Engineer: What is the target, and where does the binder sit?

Analyst: It is the addiction module toxin RelE from Methylobacteriaceae, possibly just one domain of it. The binder, a nanobody, covers a largely helical surface with neighbouring strands and loops. Both the structures and the verdicts on whether binding rises, falls or holds come from computation, not measurement.

Engineer: The target sequence is: MSDPPSQPPDSELVWLGRTKQAVSDFPPEVKREVGFALRLAQKGRKPISAKPLKSEKDLKGAAVLEIVENDDGNTYRTAYAAKFAGVVYVLHAFQKKSTNGVATPRKDIDLIKDRLAEAKRHYAEHFAKKDTG

The starting nanobody is: QVKLQQSGGGLVQPGGSLRLSCAASESLFDDDYNGWYRQAPGNQRELVATIRGGKRKHYADSVKGRFTISRDNAKNTVYLQMNNLEPGDTAVYYCNLDRRDPGGQPSDYWGQGTQVTVSS

Computed backbone of the complex, before any changes:
């Protein structure tokens, strides 16, 4: 039995760079939780384990979120963008060493920004209406 | 196709407790994700708690420490124990099963909904 509203199609999932490989290399329990979180994002829902990167003004309007999963003293982060209609872009995935605080390192923030620009170009080319029709 | 039958709910005073039940028509697997969502009038449905395999639990900040999700495999039933209820918890609560089959698409099953009303 489905919920009362009709079920719209799930968003496509697009893995930028080598992010699919990065997630596949996470420990099995982390991979399961990241997979579940991304599935919720594809359904237009916010996973409990996802936090917005709200402190970064460059990213605020883009609705970039970061799935945070802990395993054996290490933290695994998967950044994604869910603002694009019909598409979820996985922007970056990495292990943060156990000595780190909660903040995402500057190097990883910079990569996320680059990948968001890539996502915007990819979306314009493959999903948004094109001027050549 | 899994069917989810909800029970529980009702009217309760602030500070009170309720236990919601969600009985599945089939056995629950270790990789199943069971969840409770809630929807107040005019709002989008929000995820408040999840459990995978009876072990890994997550809670929305708004309910952490007050709500407990649990699963009874013998009864194929997922529970939401709601303590210290507040008027802001008033909503229709829906149980959900997200089941990922090998070689198949994930399936997303919903219960029929249960009204919870917290009113003085």
């Amino acid at each position: 039995m489905s919920d009362p509203p009709s079920q719209p199609p799930d968003s496509e999932l697009v893995w930028l760079g080598r992010t699919k490989q990065a997630v596949s290399d996470f420990p099995p329990e982390v991979k399961r939780e990241v997979g579940f979180a991304l599935r919720l994002a594809q359904k237009g829902r916010k996973p409990i384990s996802a936090k917005p990167l709200k402190s970064e003004k460059d990213l605020k309007g883009a609705a970039v979120l970061e799935i945070v999963e802990n395993d054996d003293g290490n933290t695994y982060r998967t950044a994604y963008a869910a603002k694009f209609a019909g598409v979820v872009y996985v922007l970056h995935a990495f292990q943060k060493k156990s000595t780190n605080g909660v903040a995402t390192p500057r190097k990883d923030i910079d990569l996320i920004k680059d990948r968001l620009a890539e996502a915007k170009r990819h979306y314009a080319e493959h999903f948004a209406k094109k001027d050549t029709g | 196709q899994v069917k989810l039958q909800q029970s529980g709910g009702g009217l309760v005073q602030p500070g009170g407790s309720l236990r919601l039940s969600c009985a599945a028509s089939e056995s629950l697997f270790d990789d199943d994700y069971n969840g409770w969502y809630r929807q107040a009038p005019g709002n989008q449905r929000e995820l408040v708690a999840t459990i995978r395999g009876g072990k890994r639990k997550h809670y929305a900040d708004s309910v952490k420490g007050r709500f407990t999700i649990s699963r009874d495999n013998a009864k194929n039933t997922v529970y939401l124990q709601m303590n210290n209820l507040e008027p802001g918890d008033t909503a229709v609560y829906y149980c959900n099963l997200d089941r990922r089959d090998p070689g198949g698409q994930p399936s997303d099953y919903w219960g029929q909904g249960t009204q919870v009303t917290v009113s003085s």

Which target residues form the site?

Analyst: Numbering runs sequentially along each chain, with no antibody scheme. The helical part presents Glu29, Arg32, Glu33, Phe36, Arg39, Leu40 and Lys43. Loops add Asp3, Arg45, Ile48 and Ser49, and strands add Lys51, Glu69, Asn70 and Asp71. Each step mutates the template, meaning the best design so far, and is compared with it.

Engineer: Start with p.Asp98Phe and p.Pro106Thr in CDR3. Asp98 lies against target Phe36 and forms a salt bridge with Arg39, which Pro106 also touches. What do they do to binding?

Analyst: They are predicted to strengthen it, and this becomes the template. Phe98 packs against target Phe36, Arg39, Leu40 and Lys43, while Thr106 hydrogen-bonds to Arg39. Binder Asp108 loses its salt bridge to Lys43. Covering hydrophobic side chains and the nonpolar stems of basic ones plausibly outweighs the lost charge pairs, though neither mutation is isolated.

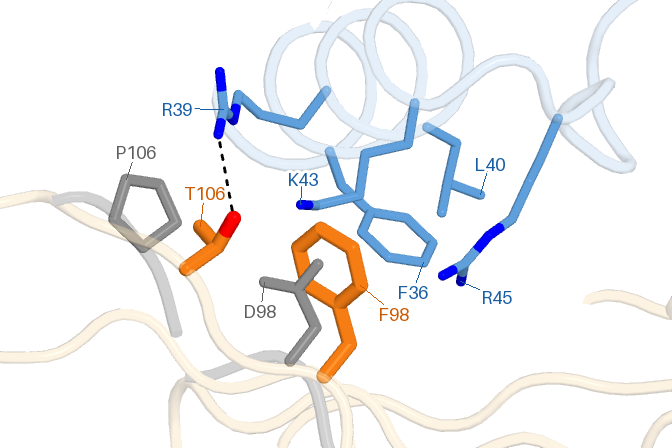
p.Asp98Phe and p.Pro106Thr by target Phe36, Arg39, Leu40 and Lys43, with old side chains gray, new ones orange and target residues blue. These views use one predicted model apiece and draw its polar contacts as dashes; a bond that most other predictions lack is treated as absent in the text.

Engineer: In CDR1, Tyr33 packs on target Glu33 and Phe36 and hydrogen-bonds to Glu33 and the Arg32 backbone. In CDR2, His58 touches target Glu33 and Ile48 and hydrogen-bonds to Glu69. Do p.Tyr33Ile and p.His58Lys help or hurt?

Analyst: Neither, by prediction, so the template stays. Ile33 keeps only the Phe36 contact, while Lys58 forms salt bridges with target Glu33 and Glu69. A loss and a gain may be cancelling.

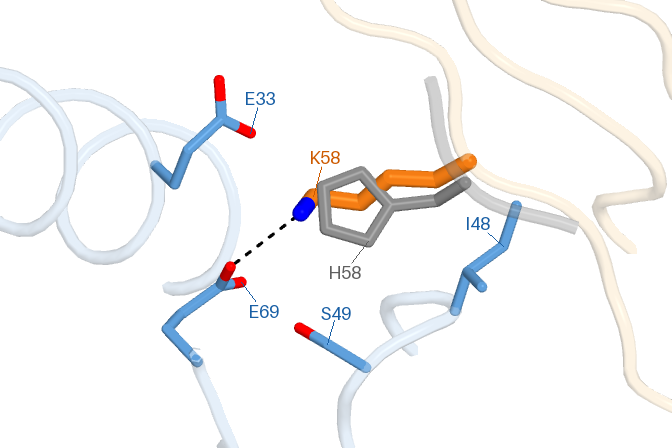
p.His58Lys with target Glu33, Ile48, Ser49 and Glu69.

Engineer: Take p.Tyr33Phe, at that same tyrosine, with p.Arg52Ser. CDR2's Arg52 pairs with target Glu29 and Glu33 and lies against Arg32. True or false: this variant would outperform the template?

Analyst: True, it is predicted to, and both mutations carry forward. Phe33 packs on target Phe36 and Leu40; Ser52 hydrogen-bonds to Glu33 and touches Phe36. Relieving repulsion from target Arg32 and fitting a nonpolar ring to the hydrophobic patch could together repay the lost polar bonds.

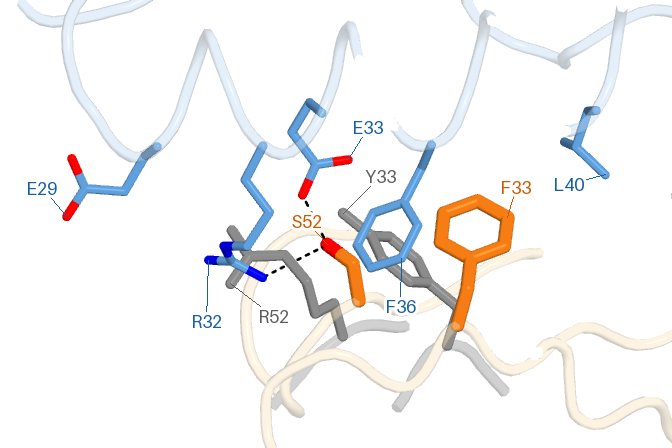
p.Tyr33Phe and p.Arg52Ser with target Glu29, Arg32, Glu33, Phe36 and Leu40.

Engineer: CDR2's Tyr59 grazes target Ile48, and Phe98 now rests on target Arg39, Leu40 and Lys43. What happens with p.Tyr59Val and p.Phe98Tyr?

Analyst: Predicted binding deteriorates sharply, and no reliable complex emerges. An added hydroxyl may be hard to bury at position 98, or Tyr59 may support the nanobody's own structure.

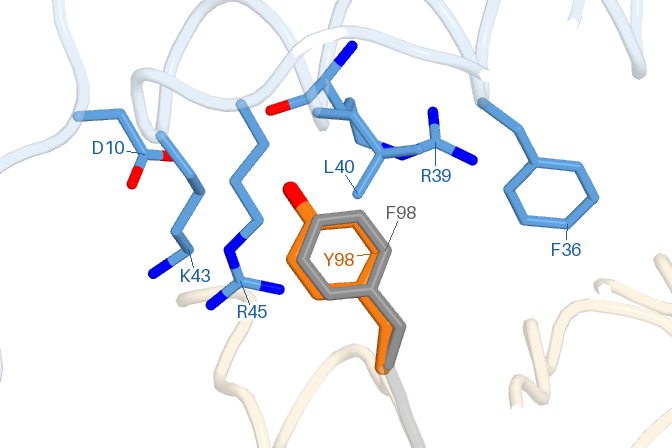
p.Phe98Tyr overlaid on the template's pose, near target Phe36, Arg39, Leu40 and Lys43.

Engineer: Phe33 packs on target Phe36 and Leu40, CDR2's Thr50 brushes Ile48, and CDR3's Asp108 pairs with target Arg45. Do p.Phe33Ile, p.Thr50Val and p.Asp108Tyr disrupt association?

Analyst: Yes, severely in the prediction, leaving the binder's placement uncertain. Tyrosine cannot replace the acid's salt bridge, which is one possible cause among three mutations.

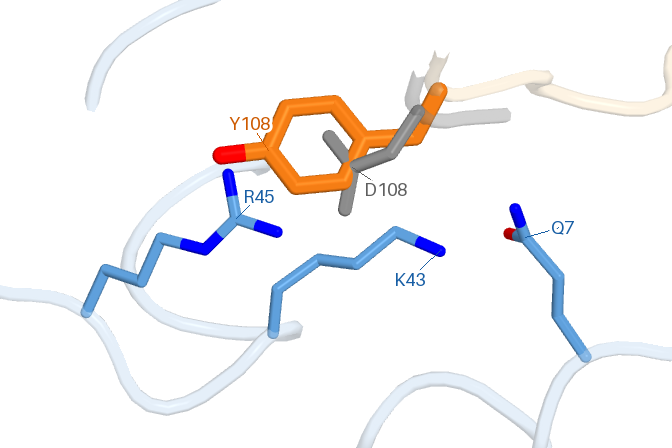
p.Asp108Tyr overlaid on the template's pose, near target Lys43 and Arg45.

Engineer: CDR1's Asp30 has only marginal contact with target Arg32, as CDR3's Asn96 does with target Arg45. Is a variant with p.Asp30Ser and p.Asn96Ile worth pursuing?

Analyst: No, it is expected to bind far worse. Ser30 stays marginal and Ile96 makes no lasting contact. Binder Asp108 switches from target Arg45 to Lys43, and the nanobody's own Arg45 comes close to the target's Arg45. That unfavorable charge arrangement may explain the drop.

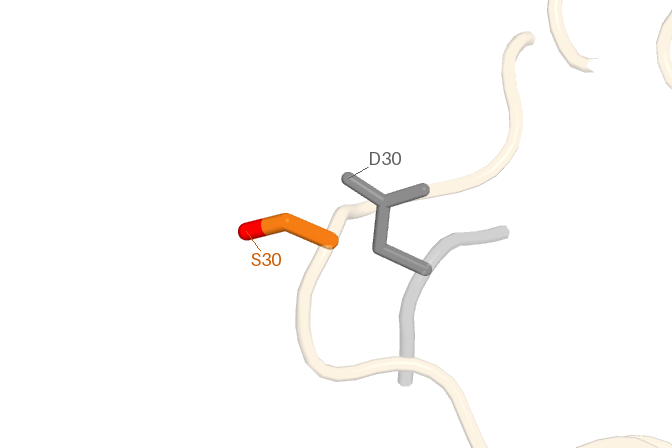
p.Asp30Ser, with no target residue near enough to draw.

Engineer: CDR1's Asp32 skims target Phe36, beside Phe33 on the Phe36 and Leu40 patch. What do p.Asp32Trp and p.Phe33Leu do to binding?

Analyst: They weaken it in the model. Trp32 adds no real contact despite its bulk, and Leu33 keeps Phe36 but loses Leu40, perhaps because it covers less surface than the ring.

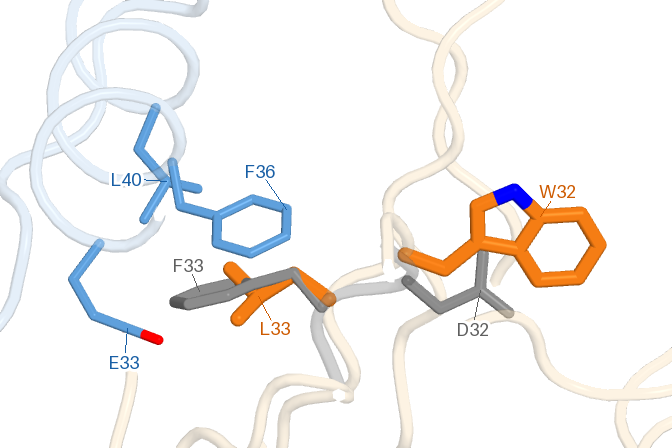
p.Phe33Leu and p.Asp32Trp with target Glu33, Phe36 and Leu40.

Engineer: Now p.Phe98Val, p.Gln105Arg and p.Asp108Trp, all in CDR3. Phe98 covers target Arg39, Leu40 and Lys43, Gln105 has no stable partner, and Asp108 pairs with target Arg45. Help or hurt?

Analyst: They hurt predicted binding badly, and no dependable pose remains. Shrinking the ring, removing an acid and adding a positive charge could each be costly against this basic stretch.

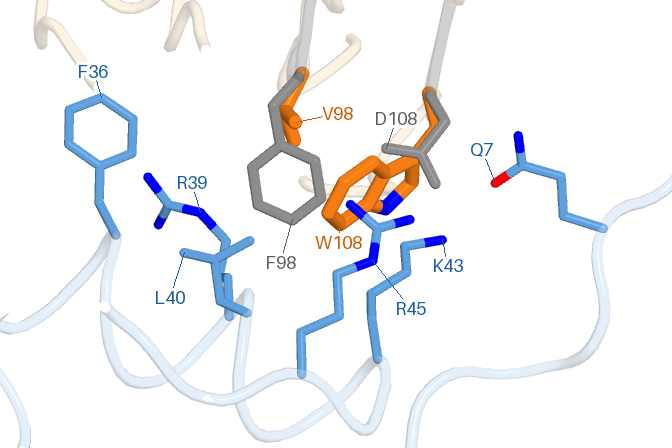
p.Phe98Val and p.Asp108Trp overlaid on the template's pose, near target Phe36, Arg39, Leu40, Lys43 and Arg45.

Engineer: Binder Asp31 and Asp32 each just graze target Phe36. True or false: p.Asp31Pro with p.Asp32Ala would outperform the template?

Analyst: False, it is predicted to fall far short, with no trustworthy docking. Such faint contacts don't explain that; proline may distort CDR1, or the lost negative charges may matter.

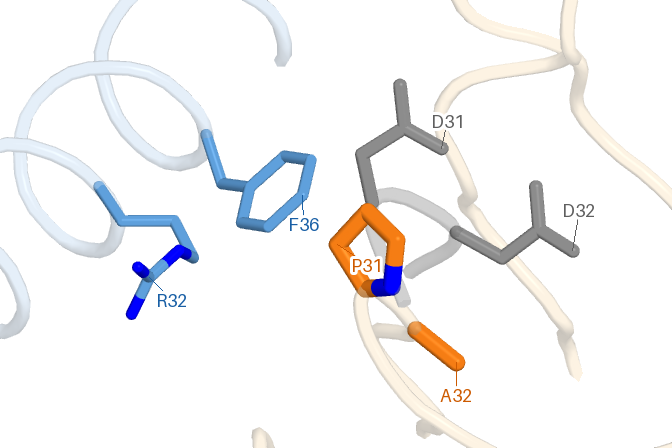
p.Asp31Pro and p.Asp32Ala with target Arg32 and Phe36.

Engineer: What happens with p.Tyr59Ala and p.Gln105Leu? The tyrosine brushes target Ile48, and the glutamine has no steady contact.

Analyst: Binding probably deteriorates a great deal. Ala59 still brushes Ile48 and Leu105 scarcely reaches target Arg39, so the contacts offer no explanation.

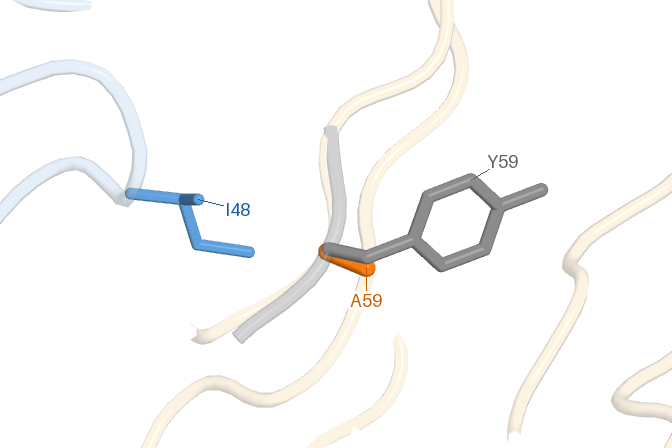
p.Tyr59Ala with target Ile48.

Engineer: Asp31 skims target Phe36, and CDR3's Arg100 sits near the like-charged target Arg39. Do p.Asp31Glu and p.Arg100Ser disrupt association?

Analyst: Yes, modelled association weakens. Glu31 makes no steady contact, and Ser100 only grazes Arg39. Removing the repulsion is apparently not enough in this pairing; CDR1 may prefer the shorter acid.

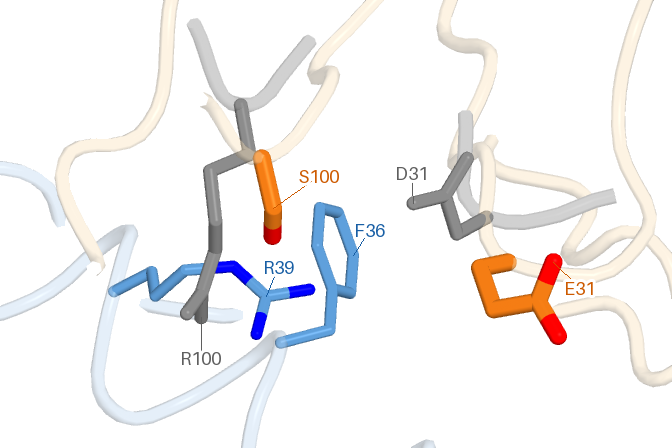
p.Arg100Ser and p.Asp31Glu with target Phe36 and Arg39.

Engineer: CDR2's Arg56 packs on target Glu33, pairs with Glu69 and Asp71, and hydrogen-bonds to the Asn70 backbone. CDR3's Ser107 has no regular partner. Is p.Arg56Lys with p.Ser107Asp worth pursuing?

Analyst: Not for binding, which is predicted to be about unchanged. Lys56 keeps only the Glu33 packing, and Asp107 finds no partner. Arg56's polar bonds may be worth less than they look, perhaps because water competes for them.

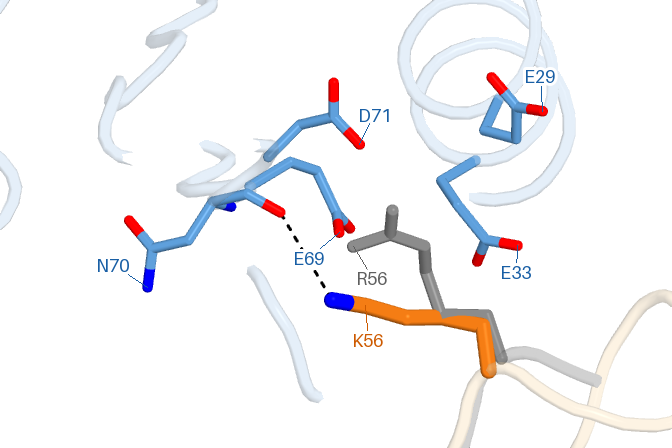
p.Arg56Lys with target Glu33, Glu69, Asn70 and Asp71.

Engineer: What do p.Tyr59Arg and p.Ser107Asn do? Again, Tyr59 grazes target Ile48 and Ser107 holds nothing steadily.

Analyst: They weaken predicted binding, although the contacts stay much the same. Every variant replacing Tyr59 has lost ground, which suggests a structural role, but each carries another mutation too.

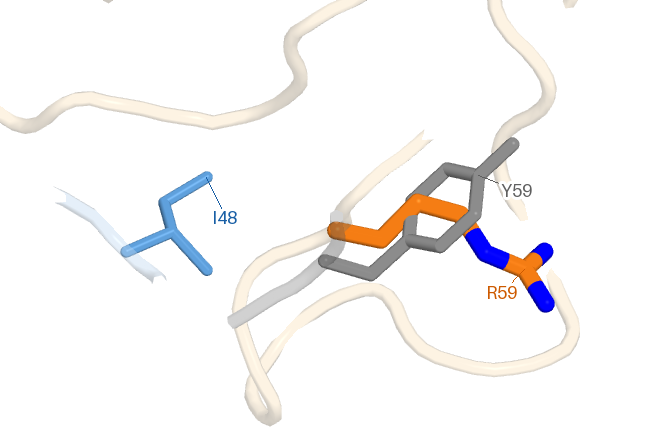
p.Tyr59Arg with target Ile48.

Engineer: Phe33 lies on target Phe36 and Leu40, and Arg100 is near target Arg39. Do p.Phe33Tyr and p.Arg100Phe help or hurt?

Analyst: They hurt greatly, by prediction. The restored Tyr33 touches Phe36 without reaching Leu40 or regaining its hydrogen bonds, and Phe100 hardly meets Arg39. An unpaired hydroxyl or a poorly accommodated ring could be responsible.

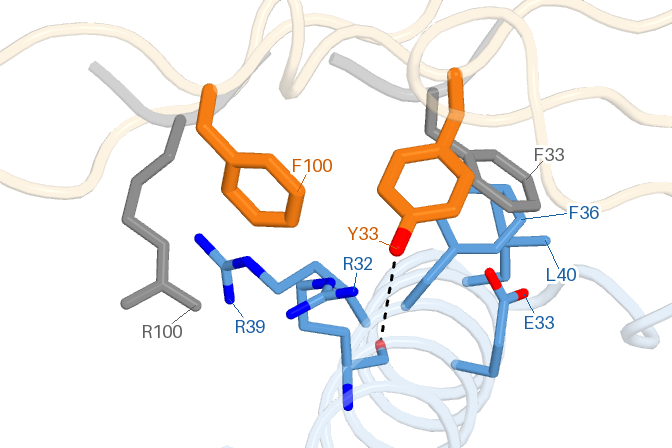
p.Phe33Tyr and p.Arg100Phe with target Phe36, Arg39 and Leu40.

Engineer: Asp31 and Thr50 lightly touch target Phe36 and Ile48, respectively. True or false: p.Asp31Ile with p.Thr50Trp would outperform the template?

Analyst: False, it is expected to do far worse, and no credible complex forms. Tryptophan may crowd the interface, and replacing Asp31 has again accompanied a loss.

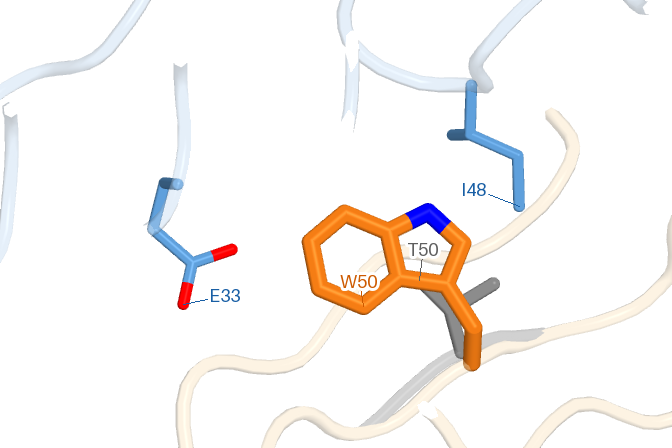
p.Thr50Trp overlaid on the template's pose, near target Glu33 and Ile48.

Engineer: His58 packs on target Ile48 and hydrogen-bonds to Glu69, Arg100 is near target Arg39, and Asp108 pairs with target Arg45. What happens with p.His58Lys, p.Arg100Ile and p.Asp108Glu?

Analyst: Binding probably improves greatly, and this becomes the template. Lys58 bridges target Glu33 and Glu69 and packs on Ile48 and Ser49. Ile100 only grazes Arg39 but carries no repelling charge, and Glu108 keeps the Arg45 salt bridge. Binder Phe33 also gains contact with target Arg32, and the Gly104 backbone hydrogen-bonds to Arg39. Better charge matching is a plausible reason, but no mutation earns sole credit: Lys58 earlier featured in a tie, and other replacements of Arg100 in losses.

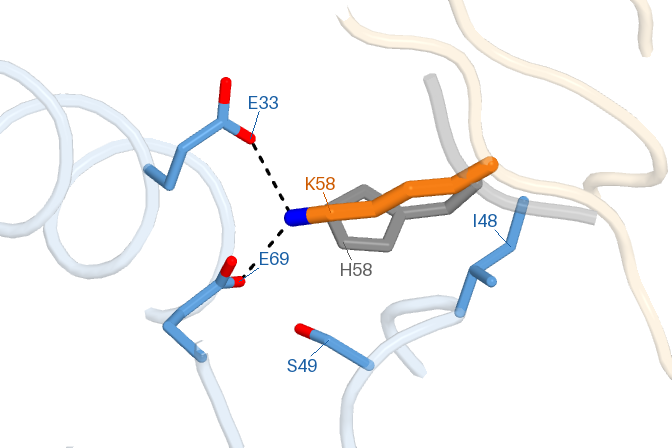
p.His58Lys with target Glu33, Ile48, Ser49 and Glu69.

Engineer: Which design is best overall?

Analyst: That one, with a confidently modelled interface and predicted binding far better than at the start. It carries p.Tyr33Phe, p.Arg52Ser, p.His58Lys, p.Asp98Phe, p.Arg100Ile, p.Pro106Thr and p.Asp108Glu.

Its sequence is: QVKLQQSGGGLVQPGGSLRLSCAASESLFDDDFNGWYRQAPGNQRELVATISGGKRKKYADSVKGRFTISRDNAKNTVYLQMNNLEPGDTAVYYCNLFRIDPGGQTSEYWGQGTQVTVSS

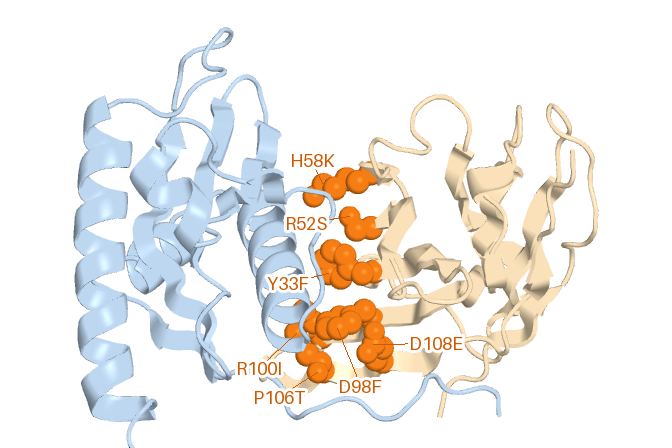
The whole final complex, with the target pale blue, the binder pale orange and side chains that differ from the start as orange spheres.

Engineer: So what does this target want from a binder?

Analyst: The predictions favor phenylalanines at binder positions 33 and 98, covering target Phe36 and the stems of nearby basic residues. They favor positive side chains at 56 and 58 facing target Glu33 and Glu69, a small hydrogen-bonding residue at 52, and an acid at 108 for target Arg45. Near target Arg39, the best design has uncharged Ile100 and Thr106. The framework contributes too: Tyr37 and Trp110 meet target Arg45, Leu47 meets Ile48, and Asp61 pairs with Lys51.

The predictions argue against positive charge beside target Arg32 or Arg39, aromatics at binder position 108, and replacing either phenylalanine. They also discourage changing binder positions 30 to 32, Thr50, Tyr59 or Asn96, however light their contacts look. Since mutations always come in groups, these preferences are inferences from combinations.